# Shaping a helical minibinder against FliA

The starting design was a 93-residue minibinder that laid two helices across a mostly helical face of the flagellar biosynthesis protein FliA. All structures and outcomes here were computed rather than measured, and real binding may differ.

Target sequence: MTAKEYLRQAYRLNERINSHIEELENLRDLSTRIQGVSYGEHIPSPNRPTDAPFTKVLFKIMDYQEKINHEIDTLVDLKAEMEDAIEKLFNVDERLLLRYRYLDNHSWEEIGVLLNASVRTVHRIHSSALQNFSVPE

Starting binder sequence: LIKALLLNLEILLENSEAIKELENDPEFMKPFKEVSASIIRRVRRYLKRYGGAFAGDDESLSDEELAEEIAKMSAEEVLAKLEKKFKKLEAVQ

Co-folded model of the target and the binder:
């Protein structure tokens, strides 16, 4: 695995988490509508919120919650590993650039502002940082 | 991170009455307890690392011991534990 492929893993995982969070929010809205239909009966009677459509939504919610939980653990572990690996770089500007780019997801222009450097200099530092970076196993 | 944990807790708590009605359905209760233990473990880890004053209130149970305790609980007991964690996490935010 190349250094760039390793370092981009956190971005890809964060996008997956966001997608699963969006679906979880959609399922939350759906559960509210289903529950509202049952609740809309005029007399408070034992409604069956356990009816098959509502129960299916609850199972889907729990499925996405488990996916998000696992992905959060993986992301937290990955970011900690990335921080340790970035810290092994001797050059301060290389460490800062990799943090800004791959942990904080800054654009190249934003990194130029943060480092007081031209975009050309930012790309030079990035190339050097990747060459000096040791991918953890 | 805290927002995802809060959302996970909030959704289960919003459905508390329906969850209590499903208490006698083991096909539902098994995954419910597993997800609840998973969420609580992650909230505990977050509070230990970032909770400041709240970090010292967490139980010393291992992840396996926590899961075993939750497996023995009723739906109402699990929901009460989730609500406690939600309030602690909300206070940190």

On the binder's first helix, L7 and I11 leaned against target L24 and R28, while E10 and E14 formed salt bridges with that arginine. Binder N8 hydrogen-bonded to target Q65 and N69. On the second helix, F28, P31, F32 and V35 gathered around target M62, and the binder's R42 and R45 paired with target D73.

## Along the two binder helices

The first trial's mutations, L7A, E10D and A18F, likely disfavored complex formation. Binder D10 kept the salt bridge to target R28, and F18 reached target Q35 as well as F54. However, the shorter side chains at 7 and 10 no longer rested against the arginine, a loss that may have outweighed the new ring's contribution.

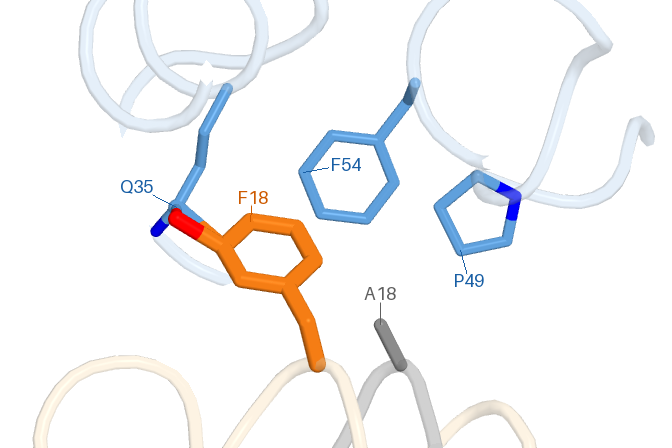
A18F near target Q35, P49 and F54, with the old side chain gray, the new one orange and target residues blue. Only one of the repeated predictions is pictured each time, with dashes for its possible hydrogen bonds; the description keeps to bonds found in a majority of the models.

With A4Q, P31Q and E34R in trial 2, predicted affinity climbed. Binder Q4 reached target I21, I68 and I72, a patch alanine had only grazed. Binder Q31 stayed against target M62 and added hydrogen bonds to D63 and E66, while binder R34 formed a salt bridge with E66. Donors and a positive charge plausibly suited this acidic patch, though no mutation could be credited alone. All three were carried forward.

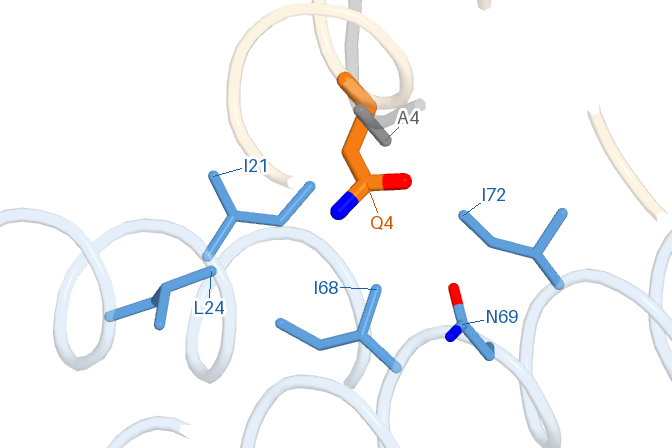
A4Q beside target I21, I68 and I72.

Carrying N8R, E10K and I39P in trial 3, the binder was greatly impaired in predicted binding relative to the best design so far. It could not be placed reliably, so explanations were tentative: lysine might repel target R28, arginine might crowd target Q65 and N69, and proline could distort the second helix.

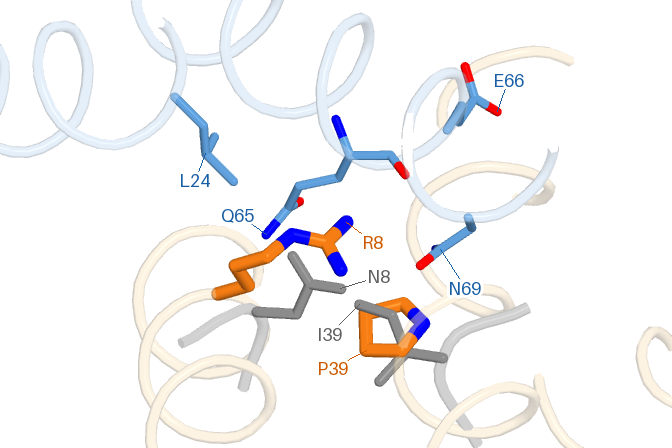
N8R and I39P laid onto the earlier design's pose, near target Q65, E66 and N69.

## The hydrophobic patch around target M62

In trial 4, Q4A, N15Y and F28L likely worked against complex formation. Binder Y15 spread across target L58, I61, M62 and Q65. But binder L28 lacked phenylalanine's contacts with target L58 and M62, and binder A4 gave up target I21 and I68. Those losses may have cost more than the tyrosine supplied.

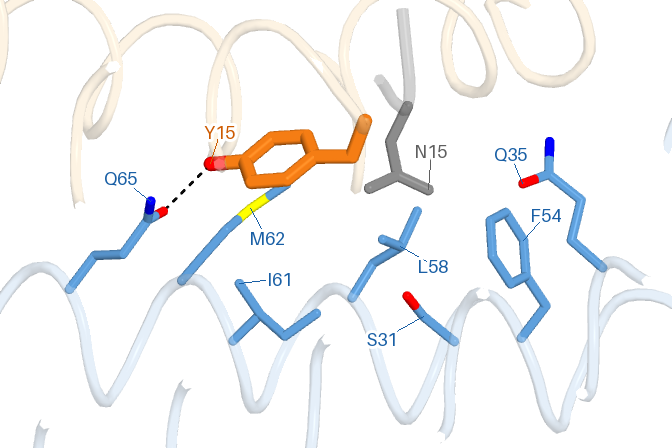
N15Y among target L58, I61, M62 and Q65.

When trial 5 introduced N8F, A18I and Q31I, predicted affinity was roughly preserved. Binder positions 8 and 31 lost their hydrogen bonds and instead lay against the surface around target M62, while binder I18 added target Q35 and L58. Extra nonpolar contact may have offset the missing bonds. The mutations were not kept.

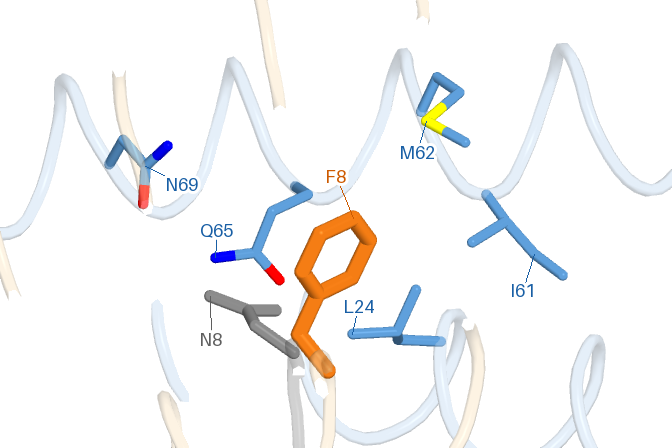
N8F near target I61, M62, Q65 and N69.

With N8H, F28L and V35R, the trial 6 binder was expected to bind far less well than the best design so far. No trustworthy bound arrangement emerged. Binder F28 and V35 had both covered target M62, so shrinking one and making the other long and charged could have disrupted that fit.

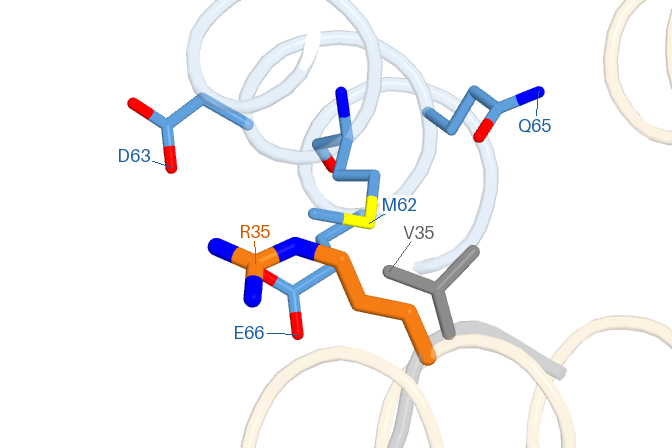
V35R laid onto the earlier design's pose, beside target M62, Q65 and E66.

## The first helix, from target I21 to F54

L7S, E10W and L12T, in trial 7, likely made complex formation less favorable. Binder W10 lost the salt bridge to target R28 and found no lasting partner, while binder S7 met target I21 instead of the arginine. Binder T12 gained a hydrogen bond to target Q65, apparently too little compensation.

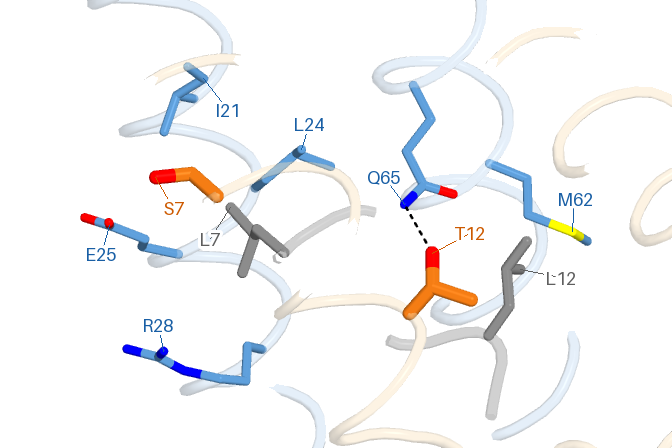
L7S and L12T with target I21, R28 and Q65.

With L7A, E21A and F54E in trial 8, modelled affinity slipped. The alanines removed binder L7's contact with target R28 and binder E21's with target T50, suggesting that trimming the helix's contact surface was costly. Binder position 54, in a loop, had no stable target contact before or after.

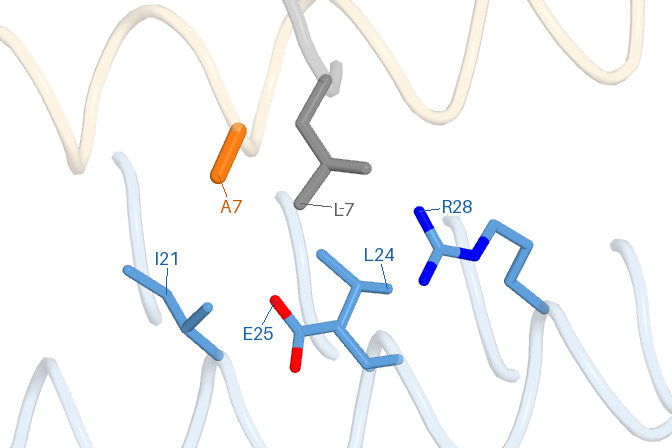
L7A facing target I21, L24, E25 and R28.

Carrying E10L, A18D and E21Q in trial 9, the binder fell far behind the best design so far in predicted binding. Position 10 again lost its salt bridge to target R28, and binder Q21 only brushed target P49. Binder D18 still met target F54, but a carboxylate is costly to strip of water and was probably a poor partner for that ring.

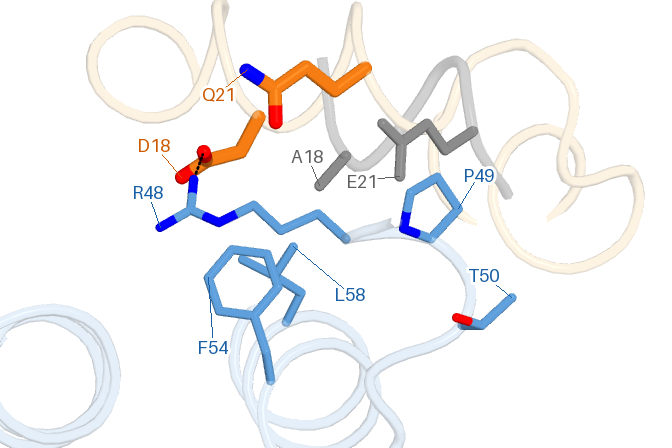
A18D and E21Q near target P49, T50 and F54.

In trial 10, I11D, E21I and F32I likely disfavored complex formation by a wide margin. The binder's placement became uncertain. Its I11 had nestled among target L24, R28 and I61, so a charge in that largely nonpolar site was one suspect, as was losing the binder's F32 ring from target M62.

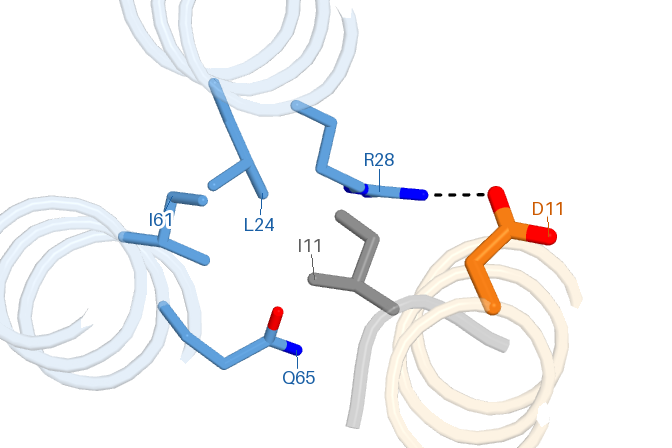
I11D among target L24, R28 and I61.

When trial 11 made N8Q, N15L and A18P, predicted affinity rose. The longer binder Q8 kept asparagine's bonds and added a side-chain hydrogen bond to target Q65. Binder L15 traded a hydrogen bond with target Q35 for nonpolar contact spanning L58 and I61. Although proline often strains helices, binder P18 fitted against target P49 and F54. Binder L12 and I19 also met target M62, so broader hydrophobic coverage may have helped. The three mutations were carried forward together.

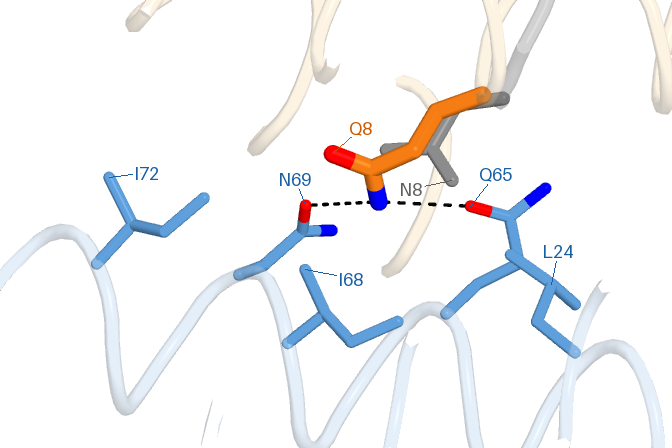
N8Q beside target Q65, I68 and N69.

Bearing I11Y, L12F and I39L in trial 12, the binder was severely impaired in computed binding compared with the best design so far. Each new side chain gained contact: Y11 with target E25, F12 with target Q65 and L39 with target N69. Yet binder E10 lost its salt bridge to target R28, and binder Q31 its hydrogen bond to target E66. The bulky rings may have nudged the helices out of position.

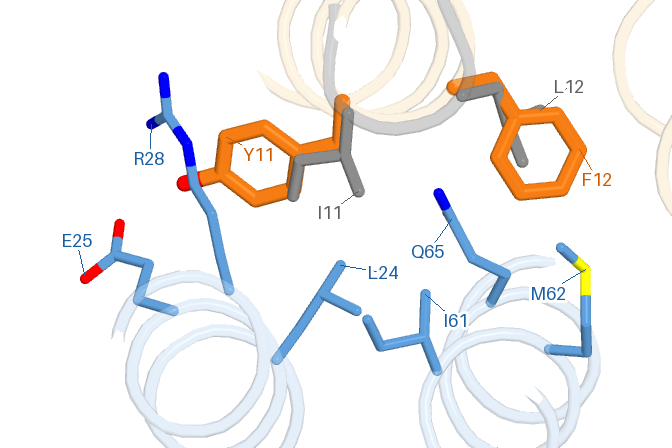
I11Y and L12F with target L24, E25, R28, M62 and Q65.

## The target loop and the rim of the interface

L12M, E21H and L22Y, in trial 13, likely left complex formation about as favorable as before. Binder M12 added target Q65, and binder H21 settled against the target loop at P49 and T50. Binder Y22 hydrogen-bonded to target T55 and reached L58 and F59, while binder E27 lost target F59. The contacts did not explain the lack of benefit, and the mutations were not kept.

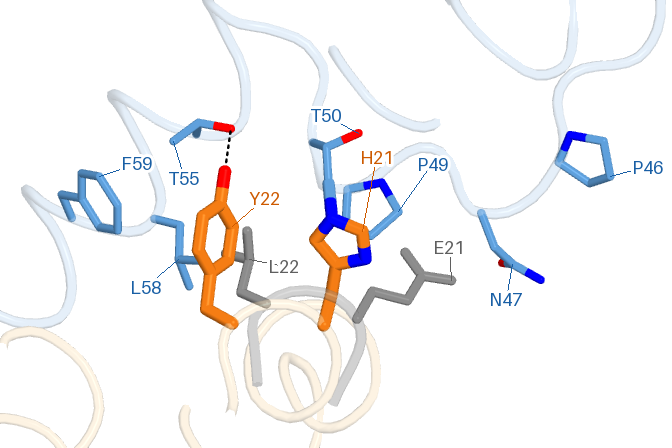
L22Y and E21H near target P49, T50, T55 and F59.

With Q4M, P18T and F32W in trial 14, predicted affinity dropped steeply. Binder M4 touched more of the target's isoleucine patch, W32 stayed on target M62, and T18 exchanged target P49 for a hydrogen bond to target Q35. Losses nearer the center may have mattered more: binder Q8's bonding to target Q65 rearranged, while binder L12 and L15 left target M62 and I61, respectively.

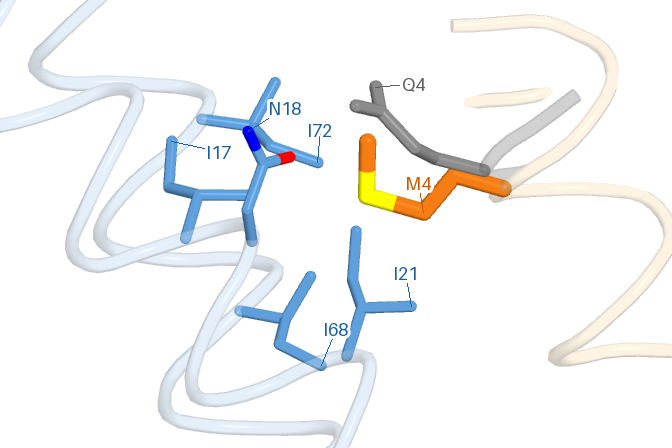
Q4M among target I17, I21, I68 and I72.

Carrying D25G, E27R and S38E in trial 15, the binder was predicted to bind much more weakly than the best design so far. Its position on the target was unresolved. Glycine may have loosened the loop between the helices, while the other mutations altered size and charge beside target F59 and N69.

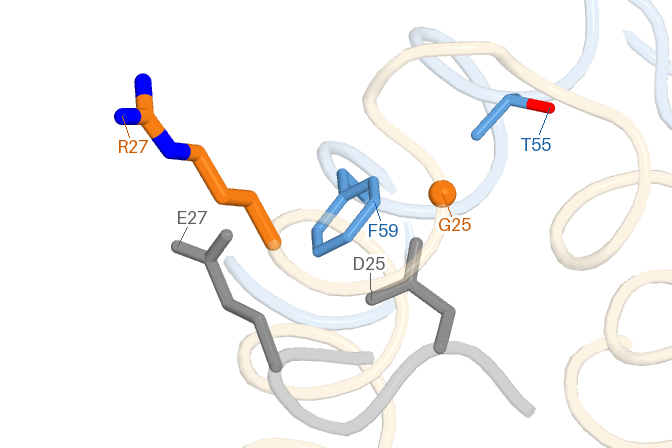
E27R and D25G laid onto the earlier design's pose, near target T55 and F59.

## Polar contacts at target R28 and from Q65 to D73

In trial 16, E14F, E21M and R42Q likely made complex formation far less favorable. Binder Q42 hydrogen-bonded to target D73 and the backbone of N69, and binder M21 hardly met the target. Binder F14 lay against target R28 but could not pair with its charge, and binder E10's salt bridge vanished too. Depriving that arginine of its acidic partners was a plausible cause.

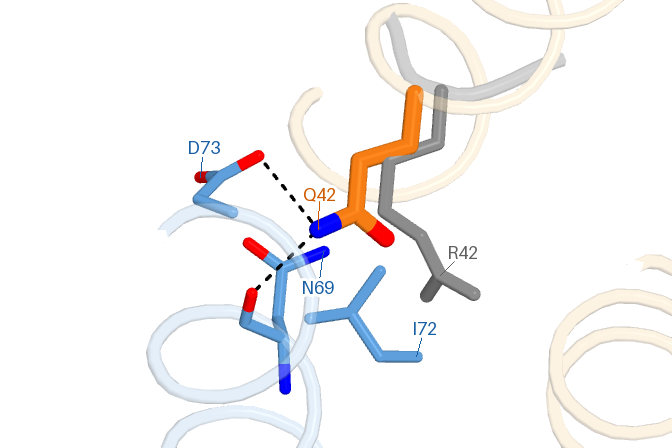
R42Q beside target N69, I72 and D73.

When trial 17 introduced Q4A, Q8N and R34E, expected affinity declined. Each restored a starting residue. Binder A4 only skimmed target I21, N8 lost the side-chain hydrogen bond to target Q65, and E34 replaced the salt bridge to target E66 with a like charge. This supported the value of the replaced residues as a group, without separating them.

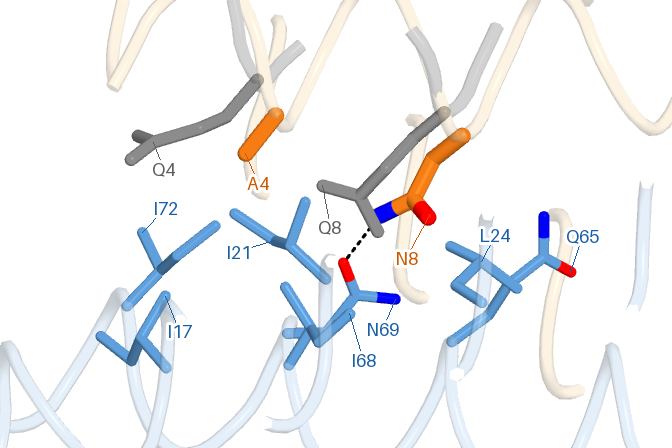
Q8N and Q4A with target I21, Q65, N69 and I72.

## The interface as a whole

The best design overall came from trial 11 and carried A4Q, N8Q, N15L, A18P, P31Q and E34R. It was predicted to bind far better than the starting design, with a confidently modelled interface.

Final binder sequence: LIKQLLLQLEILLELSEPIKELENDPEFMKQFKRVSASIIRRVRRYLKRYGGAFAGDDESLSDEELAEEIAKMSAEEVLAKLEKKFKKLEAVQ

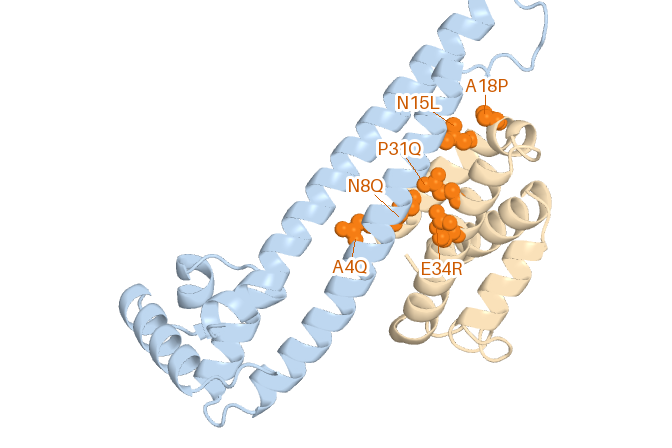
The final complex, with the target pale blue, the binder pale orange and side chains that differ from the start as orange spheres.

The predictions favored a hydrophobic center bordered by well-matched polar groups, though mutations came in sets and each position's role remained an inference. Aliphatic side chains at binder positions 7 and 11 covered target L24, E25 and R28. Binder L12, L15 and I19, with phenylalanines at 28 and 32, covered the target patch from L58 to M62, and a compact proline at 18 met target F54.

Around that center, the predictions favored acids at binder 10 and 14 for target R28, and arginines at 34 and 45 for target E66 and D73. Glutamine offered reach at binder 4 and hydrogen bonds at 8 and 31. They disfavored sets that shrank binder L7 or F28, put charges at 11, 18 or 35, placed rings at both 11 and 12, introduced proline at 39, or removed the acids facing target R28.